The target is 1-acyl-sn-glycerol-3-phosphate acyltransferase from an Acidobacteriota bacterium.

Target sequence: MLEAKKNVLFEKIFIAYNRILIKRRFQSIKVSGLEWLKKRNPDLPLIIFSNHSSWWDGLVILELLSNFNFENYVMMEEKQLRKLRFFRRLGAFSIIRENPREAFKSIEYSVKILSEKKNRMLLIFPQGKILHNDASPMRFFNGLSKIIEESGVCLVCPIALRYEFLGNYKPEIFIAVGEPRKFNTVDKIARKRNTLELEAVLTNCLNHLKSNLVNSEFDNFEQIL

Starting minibinder sequence: DFDFDLDDLEDLWDDPDFHIYILSKFFSDDNEDDDDEMIELMALFISGDREGYIRLARRIRRR

Modelled complex:
């Protein structure tokens, strides 16, 4: 596996760089539920899990989180990280999902990252590949529940993403941040049930976001970019 | 591999997908010595220093 090789100066400059690129590519970023991130317990490490429908998803979430004081990490497919090796400076590390022994190394690395410091954030796309937002049923790789099970006390937060052309020349980005859930150590018997519950949580978050968009219900959204 | 000159850089300067692509191509090796050059290239883009960016890009390409 490829480990993260964070470079603080690189990350700071990349945030500014990424913001310019997003502004050129997209009309806006609008977020519901930003209060959930603002009022979270800052003494607990954070796992964010999200649907994955675009190459831009990780970079959009990086922009969202740039207003918070996290050390950011992200799990990526090893083949993709080898094509984008500079992402290791941003906290990217790899997984080979098709090899259970290698995937376990990446799960252990994830647990280590979250246990070493309390202000760390780990981003996971638990579907394991880019899929359409409306693909059903939503299926997760079990790695997310394994990380939660092996970690100490952590917060686990769903984020739903959608990209929409709403009459503007450029597409708009809509983000729904769901309520974080505190997890303590869980036994291994609960792992499959937790995966199903997390699938349902993200499905509901994404469906609610879809409903808001279809019905033009934006009262709880704020524009962050 | 990548066919590339000054006119291509000027035409693609405003294309955000191109700027991620160029970082991936110029710094495809996992060489930590390149971090300062990546930072400089991004800083030149952020400041709008197109001429400085092109000069650095040419220097990196010749290696």
């Amino acid at each position: 596996m490829l480990e993260a090789k964070k470079n603080v100066l690189f990350e700071k400059i990349f945030i500014a760089y990424n913001r310019i690129l997003i502004k050129r590519r997209f009309q806006s970023i609008k977020v519901s539920g930003l209060e959930w991130l603002k009022k979270r317990n800052p003494d607990l490490p954070l796992i964010i899990f999200s649907n994955h429908s675009s190459w831009w998803d990780g970079l959009v979430i990086l922009e969202l989180l740039s207003n918070f004081n996290f050390e950011n990490y992200v799990m990526m497919e090893e083949k993709q990280l080898r094509k984008l090796r500079f992402f290791r400076r941003l906290g990217a590390f790899s997984i080979i999902r098709e090899n259970p022994r290698e995937a376990f190394k990446s799960i252990e690395y994830s647990v280590k990252i979250l246990s070493e410091k309390k202000n760390r954030m780990l981003l996971i796309f638990p579907q394991g590949k880019i899929l359409h937002n409306d693909a059903s049923p939503m299926r997760f790789f079990n790695g997310l529940s394994k990380i939660i099970e092996e970690s100490g006390v952590c917060l686990v937060c769903p984020i739903a993403l959608r990209y929409e052309f709403l009459g503007n020349y450029k597409p708009e980005i809509f983000i729904a941040v769901g309520e974080p859930r505190k997890f303590n150590t869980v036994d291994k018997i609960a792992r499959k049930r937790n995966t199903l519950e997390l699938e349902a949580v993200l499905t509901n978050c994404l469906n609610h976001l879809k409903s808001n968009l279809v019905n033009s219900e934006f009262d709880n959204f704020e524009q962050i970019l | 591999d990548f066919d590339f000159d000054l006119d291509d850089l000027e035409d693609l300067w405003d294309d955000p997908d191109f700027h991620i692509y160029i970082l991936s191509k110029f710094f495809s090796d996992d060489n930590e010595d390149d971090d300062d050059e990546m930072i400089e290239l991004m800083a030149l883009f952020i400041s709008g220093d197109r001429e400085g960016y092109i000069r650095l890009a040419r220097r990196i390409r010749r290696r």

The effects of mutations are inferred from predicted interfaces, so structures and outcomes alike are computed, not measured.

Is the D17Q+D30N+M42P+A43V variant worth pursuing for binding?

No, it is predicted to bind far worse than the starting design, which serves as the baseline unless a trial improves on it. In the baseline, binder M42 rests against target F10, I13, F14 and Y17, and binder D30 forms salt bridges with target R85, R88 and R89. The variant cannot be placed reliably. Proline probably disrupts the binder's third helix, while asparagine removes a charge suited to those arginines.

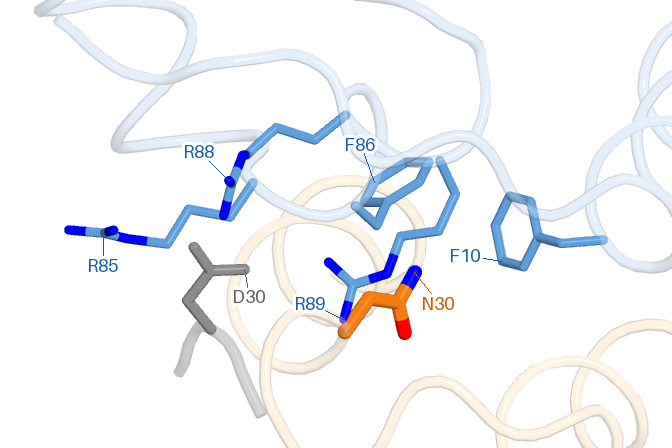
D30N overlaid on the baseline pose near target R85, R88 and R89, with the old side chain gray, the new one orange and target residues blue. Throughout, dashed lines are the polar contacts of just the one model drawn; a bond that most other predictions lack is treated as absent in the text.

Does D14Q+P16A+M38L+I39L push the binder's affinity up or down?

Down, in the prediction. D14Q, in a binder loop, gives up a salt bridge to target R24, and P16A, in the second helix, loses packing against target R24 and R25. In the third helix, M38L keeps target F10 but loses F86 and R89. I39L adds contact with target I13, apparently too little to compensate.

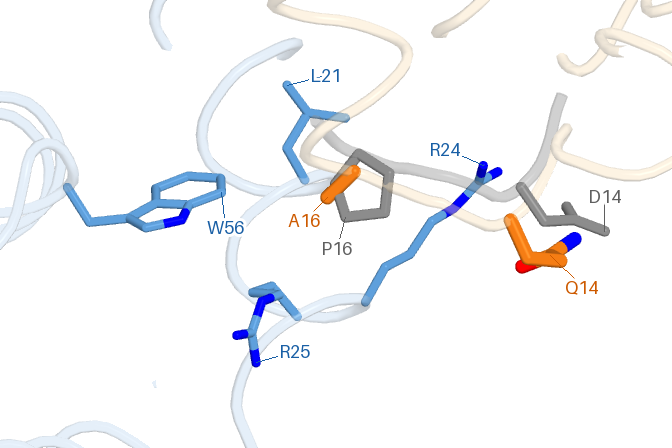
P16A and D14Q beside target L21, R24, R25 and W56.

Is H19F+E32R harmful or helpful?

Very harmful to predicted binding. H19, in the binder's second helix, has a backbone hydrogen bond with target Y17 and lies against Y17 and L21; phenylalanine retains only the Y17 packing. E32R reverses a charge and loses the salt bridge to target K5. New backbone hydrogen bonds elsewhere do not rescue the variant.

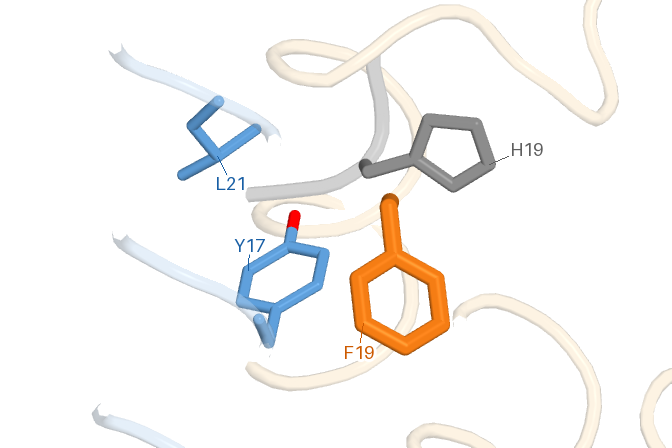
H19F beside target Y17 and L21.

Is S24Q+N31Q+I39L+M42W worth pursuing?

No, modelled binding is far weaker, and no dependable pose emerges. Tryptophan may be too bulky for the space that binder M42 fills among target F10, I13, F14 and Y17. The other mutations also alter interface residues, so the blame cannot be assigned to one.

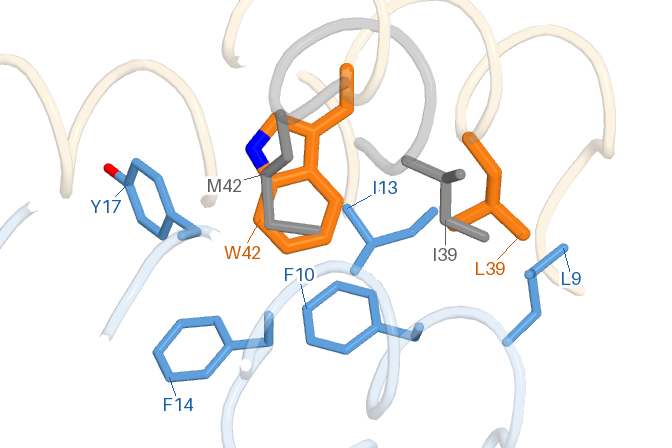
M42W and I39L with target L9, F10, I13, F14 and Y17.

Which way does I20A+F45Y move affinity?

Sharply down, as computed. Binder I20 reaches from the second helix into a hydrophobic patch of target F14, L21, W55, L59 and F86, whereas alanine reaches only W55. F45Y preserves most of its packing and adds a hydrogen bond to target R24, making the uncovered patch the likelier cause.

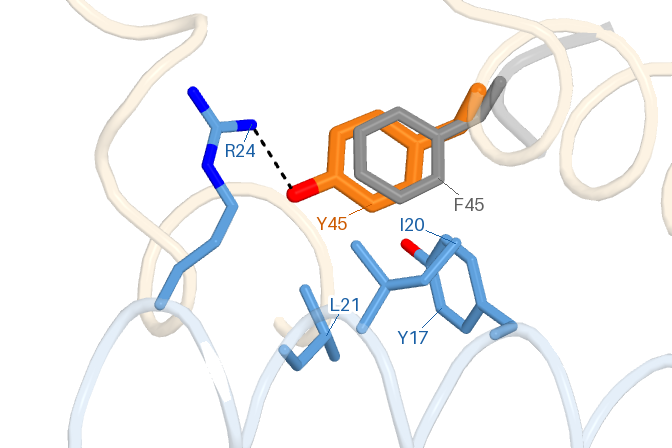
F45Y with target Y17, I20, L21 and R24.

Does D14E+D17S+L23Y+I46V hurt or help?

It hurts predicted binding badly. Binder L23 fits against target Y17 and F86, but the larger tyrosine only grazes Y17. The salt bridge from binder position 14 to target R24 disappears, as does the backbone hydrogen bond between binder H19 and target Y17. D17S gains a hydrogen bond to target R25 and I46V gains contact with target I13, but the losses seem to dominate.

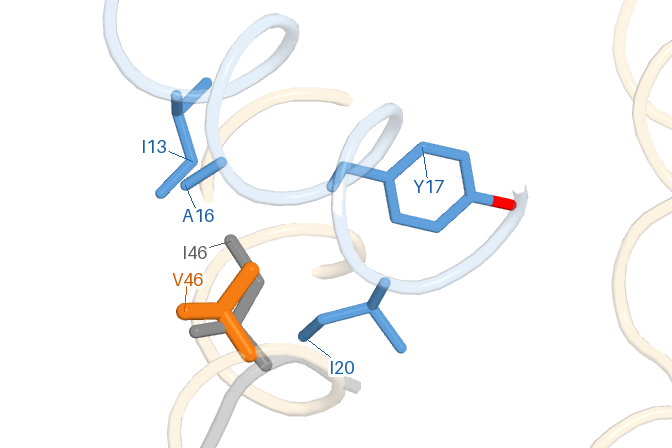
I46V with target I13, A16, Y17 and I20.

Is L23P+S28D+E32H+A43G a variant to pursue?

No, it is expected to bind far worse, and its position on the target is uncertain. Proline replaces the binder leucine that covers target Y17 and F86, and glycine enters the third helix. Both residues tend to destabilize helices, so the two main binding helices may suffer together.

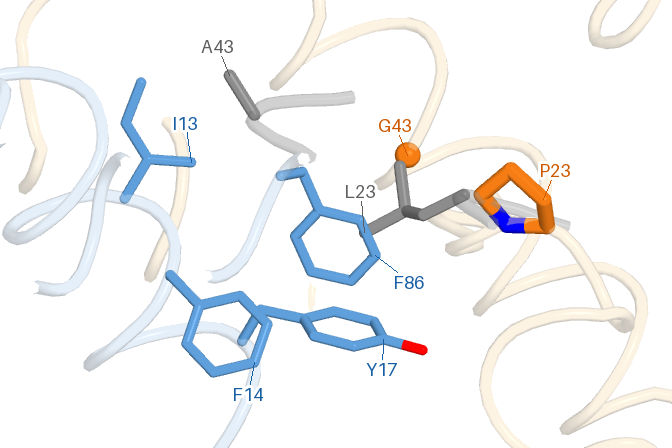
L23P and A43G near target I13, F14, Y17 and F86.

Does affinity rise or fall with D29G+N31Y?

It falls steeply in the prediction, leaving no trustworthy pose. Both positions lie in a binder loop, where D29 has no stable target contact and N31 makes a backbone hydrogen bond to target R89. These contacts do not explain so large a loss, though a change in loop shape might.

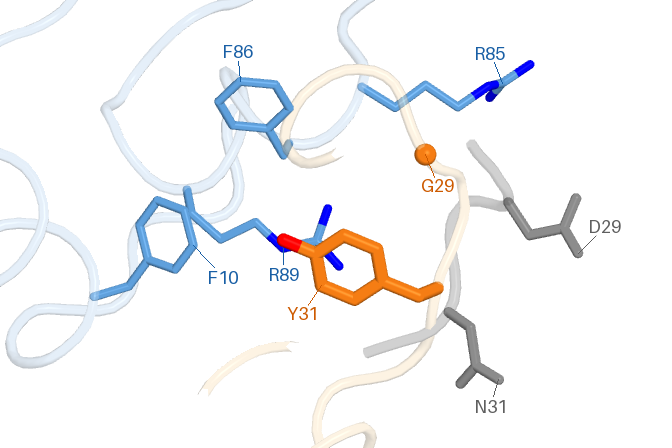
N31Y and D29G overlaid on the baseline pose near target F10, R85, F86 and R89.

Is L23N+D30S+E32V+I46H harmful or helpful?

Very harmful, according to the model, which finds no convincing placement. L23N and I46H put polar groups where hydrophobic side chains flank target Y17. D30S and E32V remove the acids that pair with target R85, R88, R89 and K5. Both kinds of complementarity probably suffer.

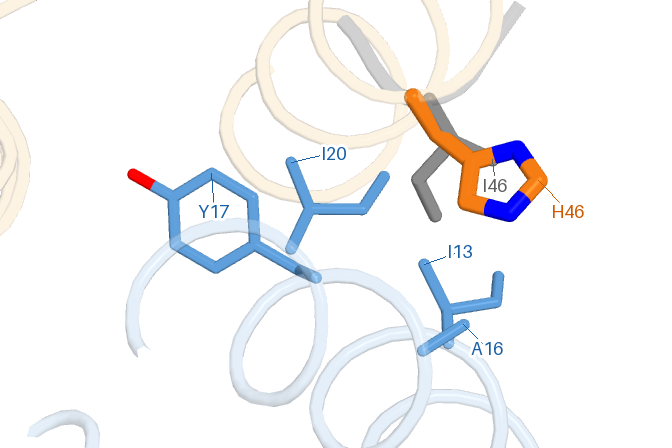
I46H with target I13, A16, Y17 and I20.

Is W13Q+F45L worth taking further?

No, predicted binding is weaker. The ring of F45, in the binder's third helix, spans target Y17, I20, L21 and R24, while leucine touches only Y17. The salt bridge from binder D14 to target R24 also goes. W13Q keeps its backbone hydrogen bond to that arginine, which suggests that the smaller side chain at 45 is the main problem.

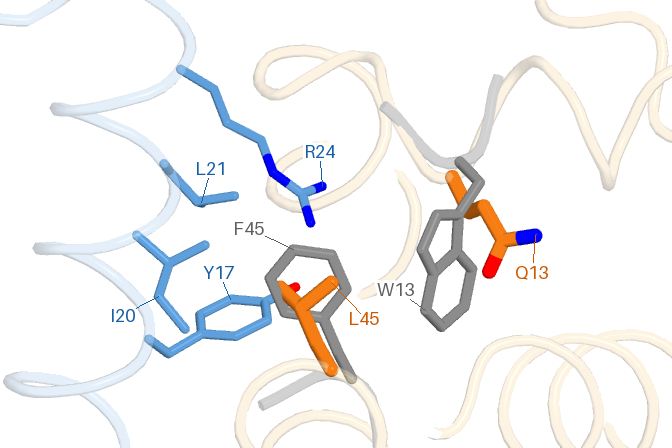
F45L and W13Q with target Y17, I20, L21 and R24.

Does D14N+I46V push affinity up or down?

Neither, it seems: predicted affinity is about the same, and the starting design remains the baseline. D14N loses the salt bridge to target R24. Binder V46 keeps the contacts with target A16, Y17 and I20, and both it and binder A43 now touch target I13. The effects may cancel, or each may be small.

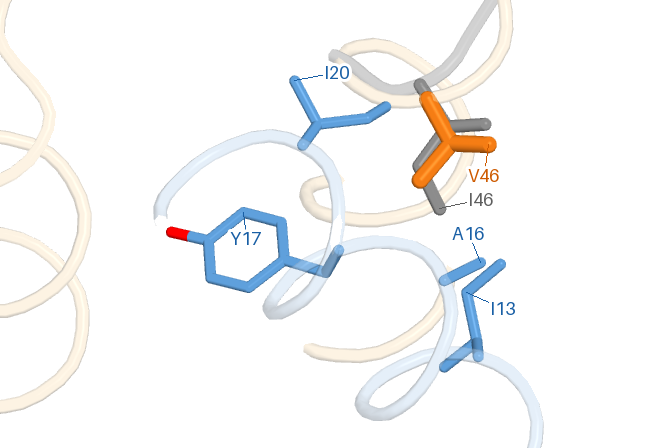
I46V beside target I13, A16, Y17 and I20.

Is P16Y+M42L harmful or helpful?

Harmful, apparently, as predicted binding weakens. Binder P16 sits against target L21, R24, R25 and W56. Tyrosine loses the last two, while gaining target I20 and a backbone hydrogen bond to target Y17. Nearby, binder H19 loses its own bond to Y17 and its contact with L21. Binder L42 keeps the same partners as methionine, so the bulky ring at 16 seems the likelier cause.

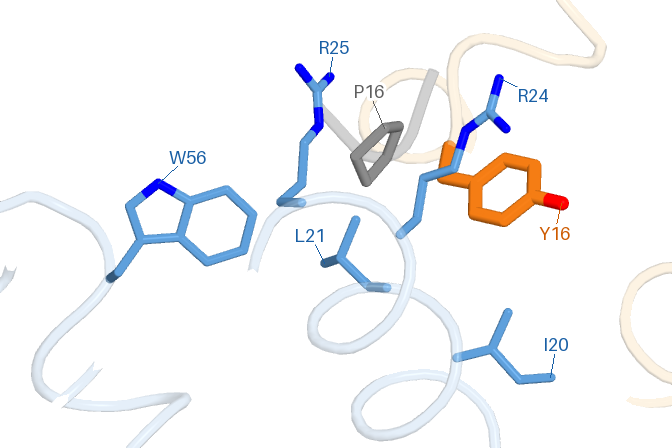
P16Y with target I20, L21, R24, R25 and W56.

Is D17E+L23I+N31L+F45Y worth pursuing for binding?

No, it is predicted to bind far worse, with no reliable fit to the target. The mutations alter binder L23 and F45, which both lie against target Y17, and the loop residue N31, which bonds to target R89. Isoleucine branches close to the backbone and may suit the second helix less well than leucine, but without a pose the cause remains open.

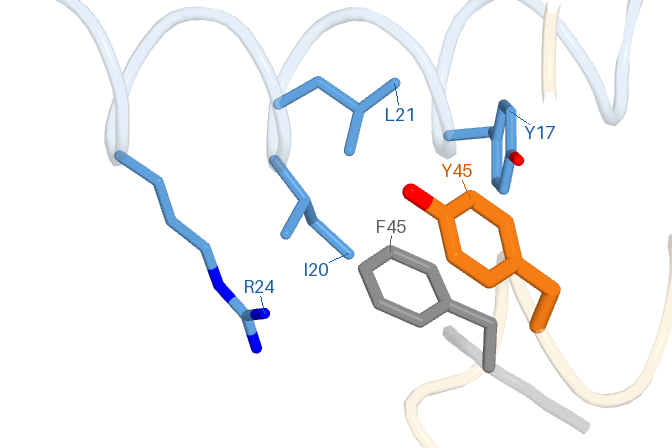
F45Y overlaid on the baseline pose near target Y17, I20, L21 and R24.

Does S24A+I39M move affinity up or down?

Up, in the prediction, and both mutations enter the baseline. In the binder's third helix, M39 retains target L9 and F10 and also reaches I13, plausibly because methionine is longer and more flexible. In the second helix, S24A trades packing against target F86 for light contact with K83, L84 and F86. Alanine may also steady that helix, but the trial does not separate the two contributions.

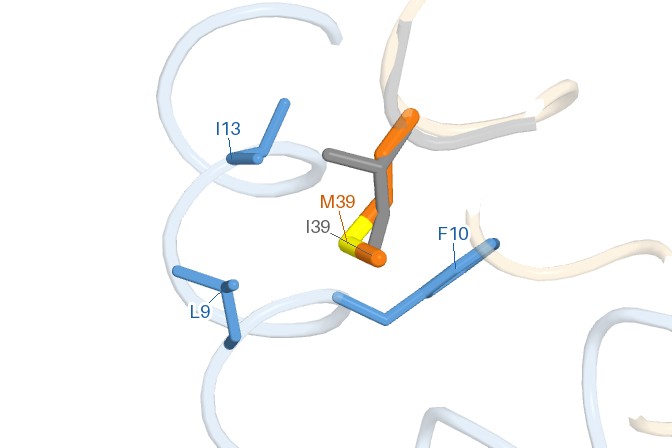
I39M beside target L9, F10 and I13.

Does W13Y+D17E+S28A+Y53F hurt or help?

It helps predicted binding, and all four mutations join the baseline. Binder D17 now has a salt bridge to target R25 and touches W55; the longer glutamate keeps both and also reaches target W56. Binder H19 gains a hydrogen bond to target Y17, although W13Y loses its backbone bond to target R24. Binder A28 only brushes target R85, and F53 makes no lasting contact. D17E is a plausible contributor, but it is never tried alone and also appears in an earlier variant that fares badly.

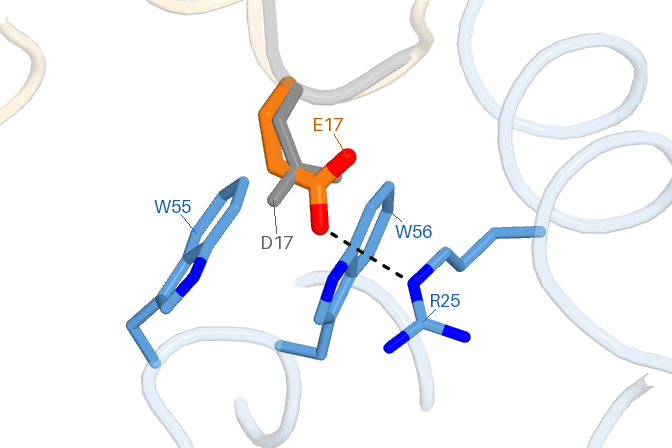
D17E beside target R25, W55 and W56.

Is H19Y+I20V+E32Q+M42F a variant to pursue?

No, computed binding is far weaker, and the binder cannot be placed with confidence. Binder H19 hydrogen-bonds to target Y17, while binder I20 and M42 cover the hydrophobic surface around target F14. Larger rings at 19 and 42 and a shorter side chain at 20 probably upset this close fit.

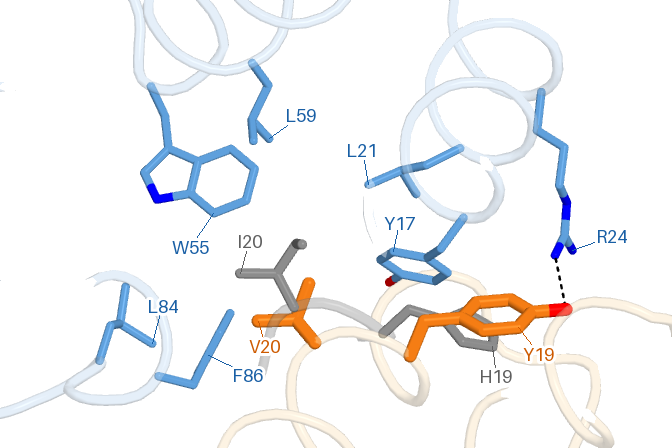
I20V and H19Y with target Y17, L21, W55, L59 and F86.

Does affinity rise or fall with A24Y+I46F?

It falls a long way, as modelled. In the baseline, binder A24 rests on target L84 and F86; tyrosine shifts to K83 and L84, and binder I20 loses F86 too. At binder position 46, phenylalanine gains target I13 but gives up target Y17 and I20. The rings may be too large, holding the helices away from the central patch.

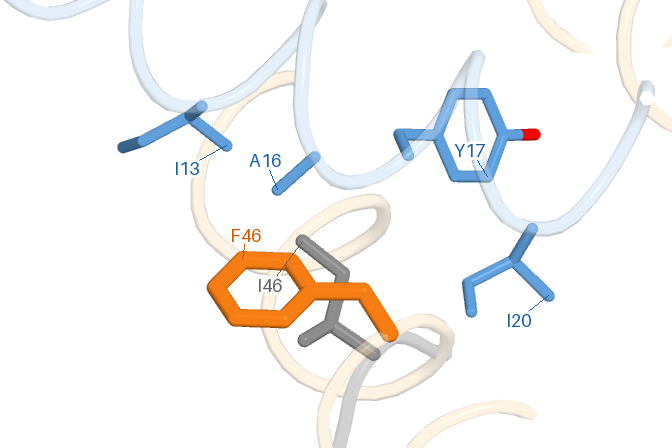
I46F with target I13, A16, Y17 and I20.

Is D14E+N31Y harmful or helpful?

Neither, apparently: predicted binding is about the same, and the baseline stays as it is. Both binder loop positions keep their interactions, E14 the salt bridge to target R24 and Y31 the backbone hydrogen bond to target R89. Tolerance of tyrosine here suggests that the earlier loss with D29G+N31Y comes from the glycine or the combination, though the baseline differs.

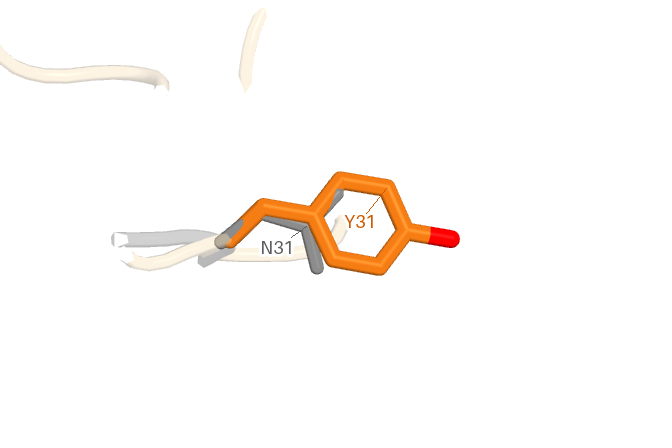
N31Y, with no target residue close enough to be drawn.

Which design is predicted to bind best overall?

It is the starting design with W13Y+D17E+S24A+S28A+I39M+Y53F, and its interface is predicted with confidence.

Final sequence: DFDFDLDDLEDLYDDPEFHIYILAKFFADDNEDDDDEMMELMALFISGDREGFIRLARRIRRR

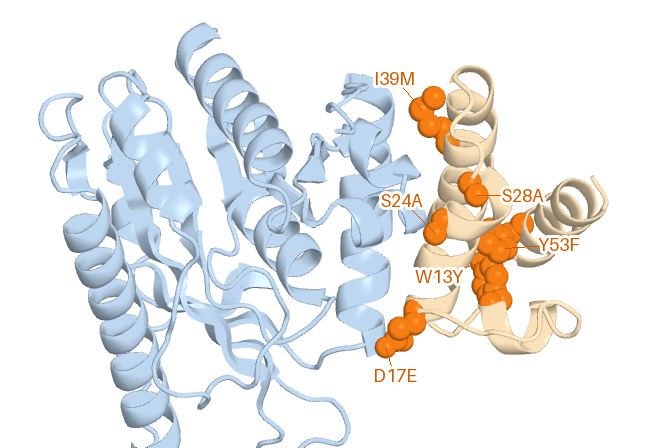
The whole final complex, with the target pale blue, the binder pale orange and side chains that differ from the start as orange spheres.

What does this target want from a binder?

The predictions favor two helices that closely cover the hydrophobic surface around target F10, F14, Y17, L21 and F86. On the binder, that means medium-sized aliphatic side chains at 20, 23 and 46, flexible methionines at 38, 39 and 42, and phenylalanine at 45. They also favor compact binder residues at 16 and 24, and histidine at 19 to hydrogen-bond with target Y17. Around the rim, acids suit the target's arginines: binder E17 pairs with target R25, and binder D30 and D35 with the target's R88 and R89 cluster. The acid at binder position 14 appears less essential.

The predictions disfavor variants with new prolines or glycines in the binding helices, smaller side chains at binder positions 20 or 45, bulky rings at 16, 19, 23, 24, 42 or 46, polar groups in the hydrophobic center, or loss of the acids at 30 and 32. Since every trial combines mutations, these preferences for single positions remain inferences.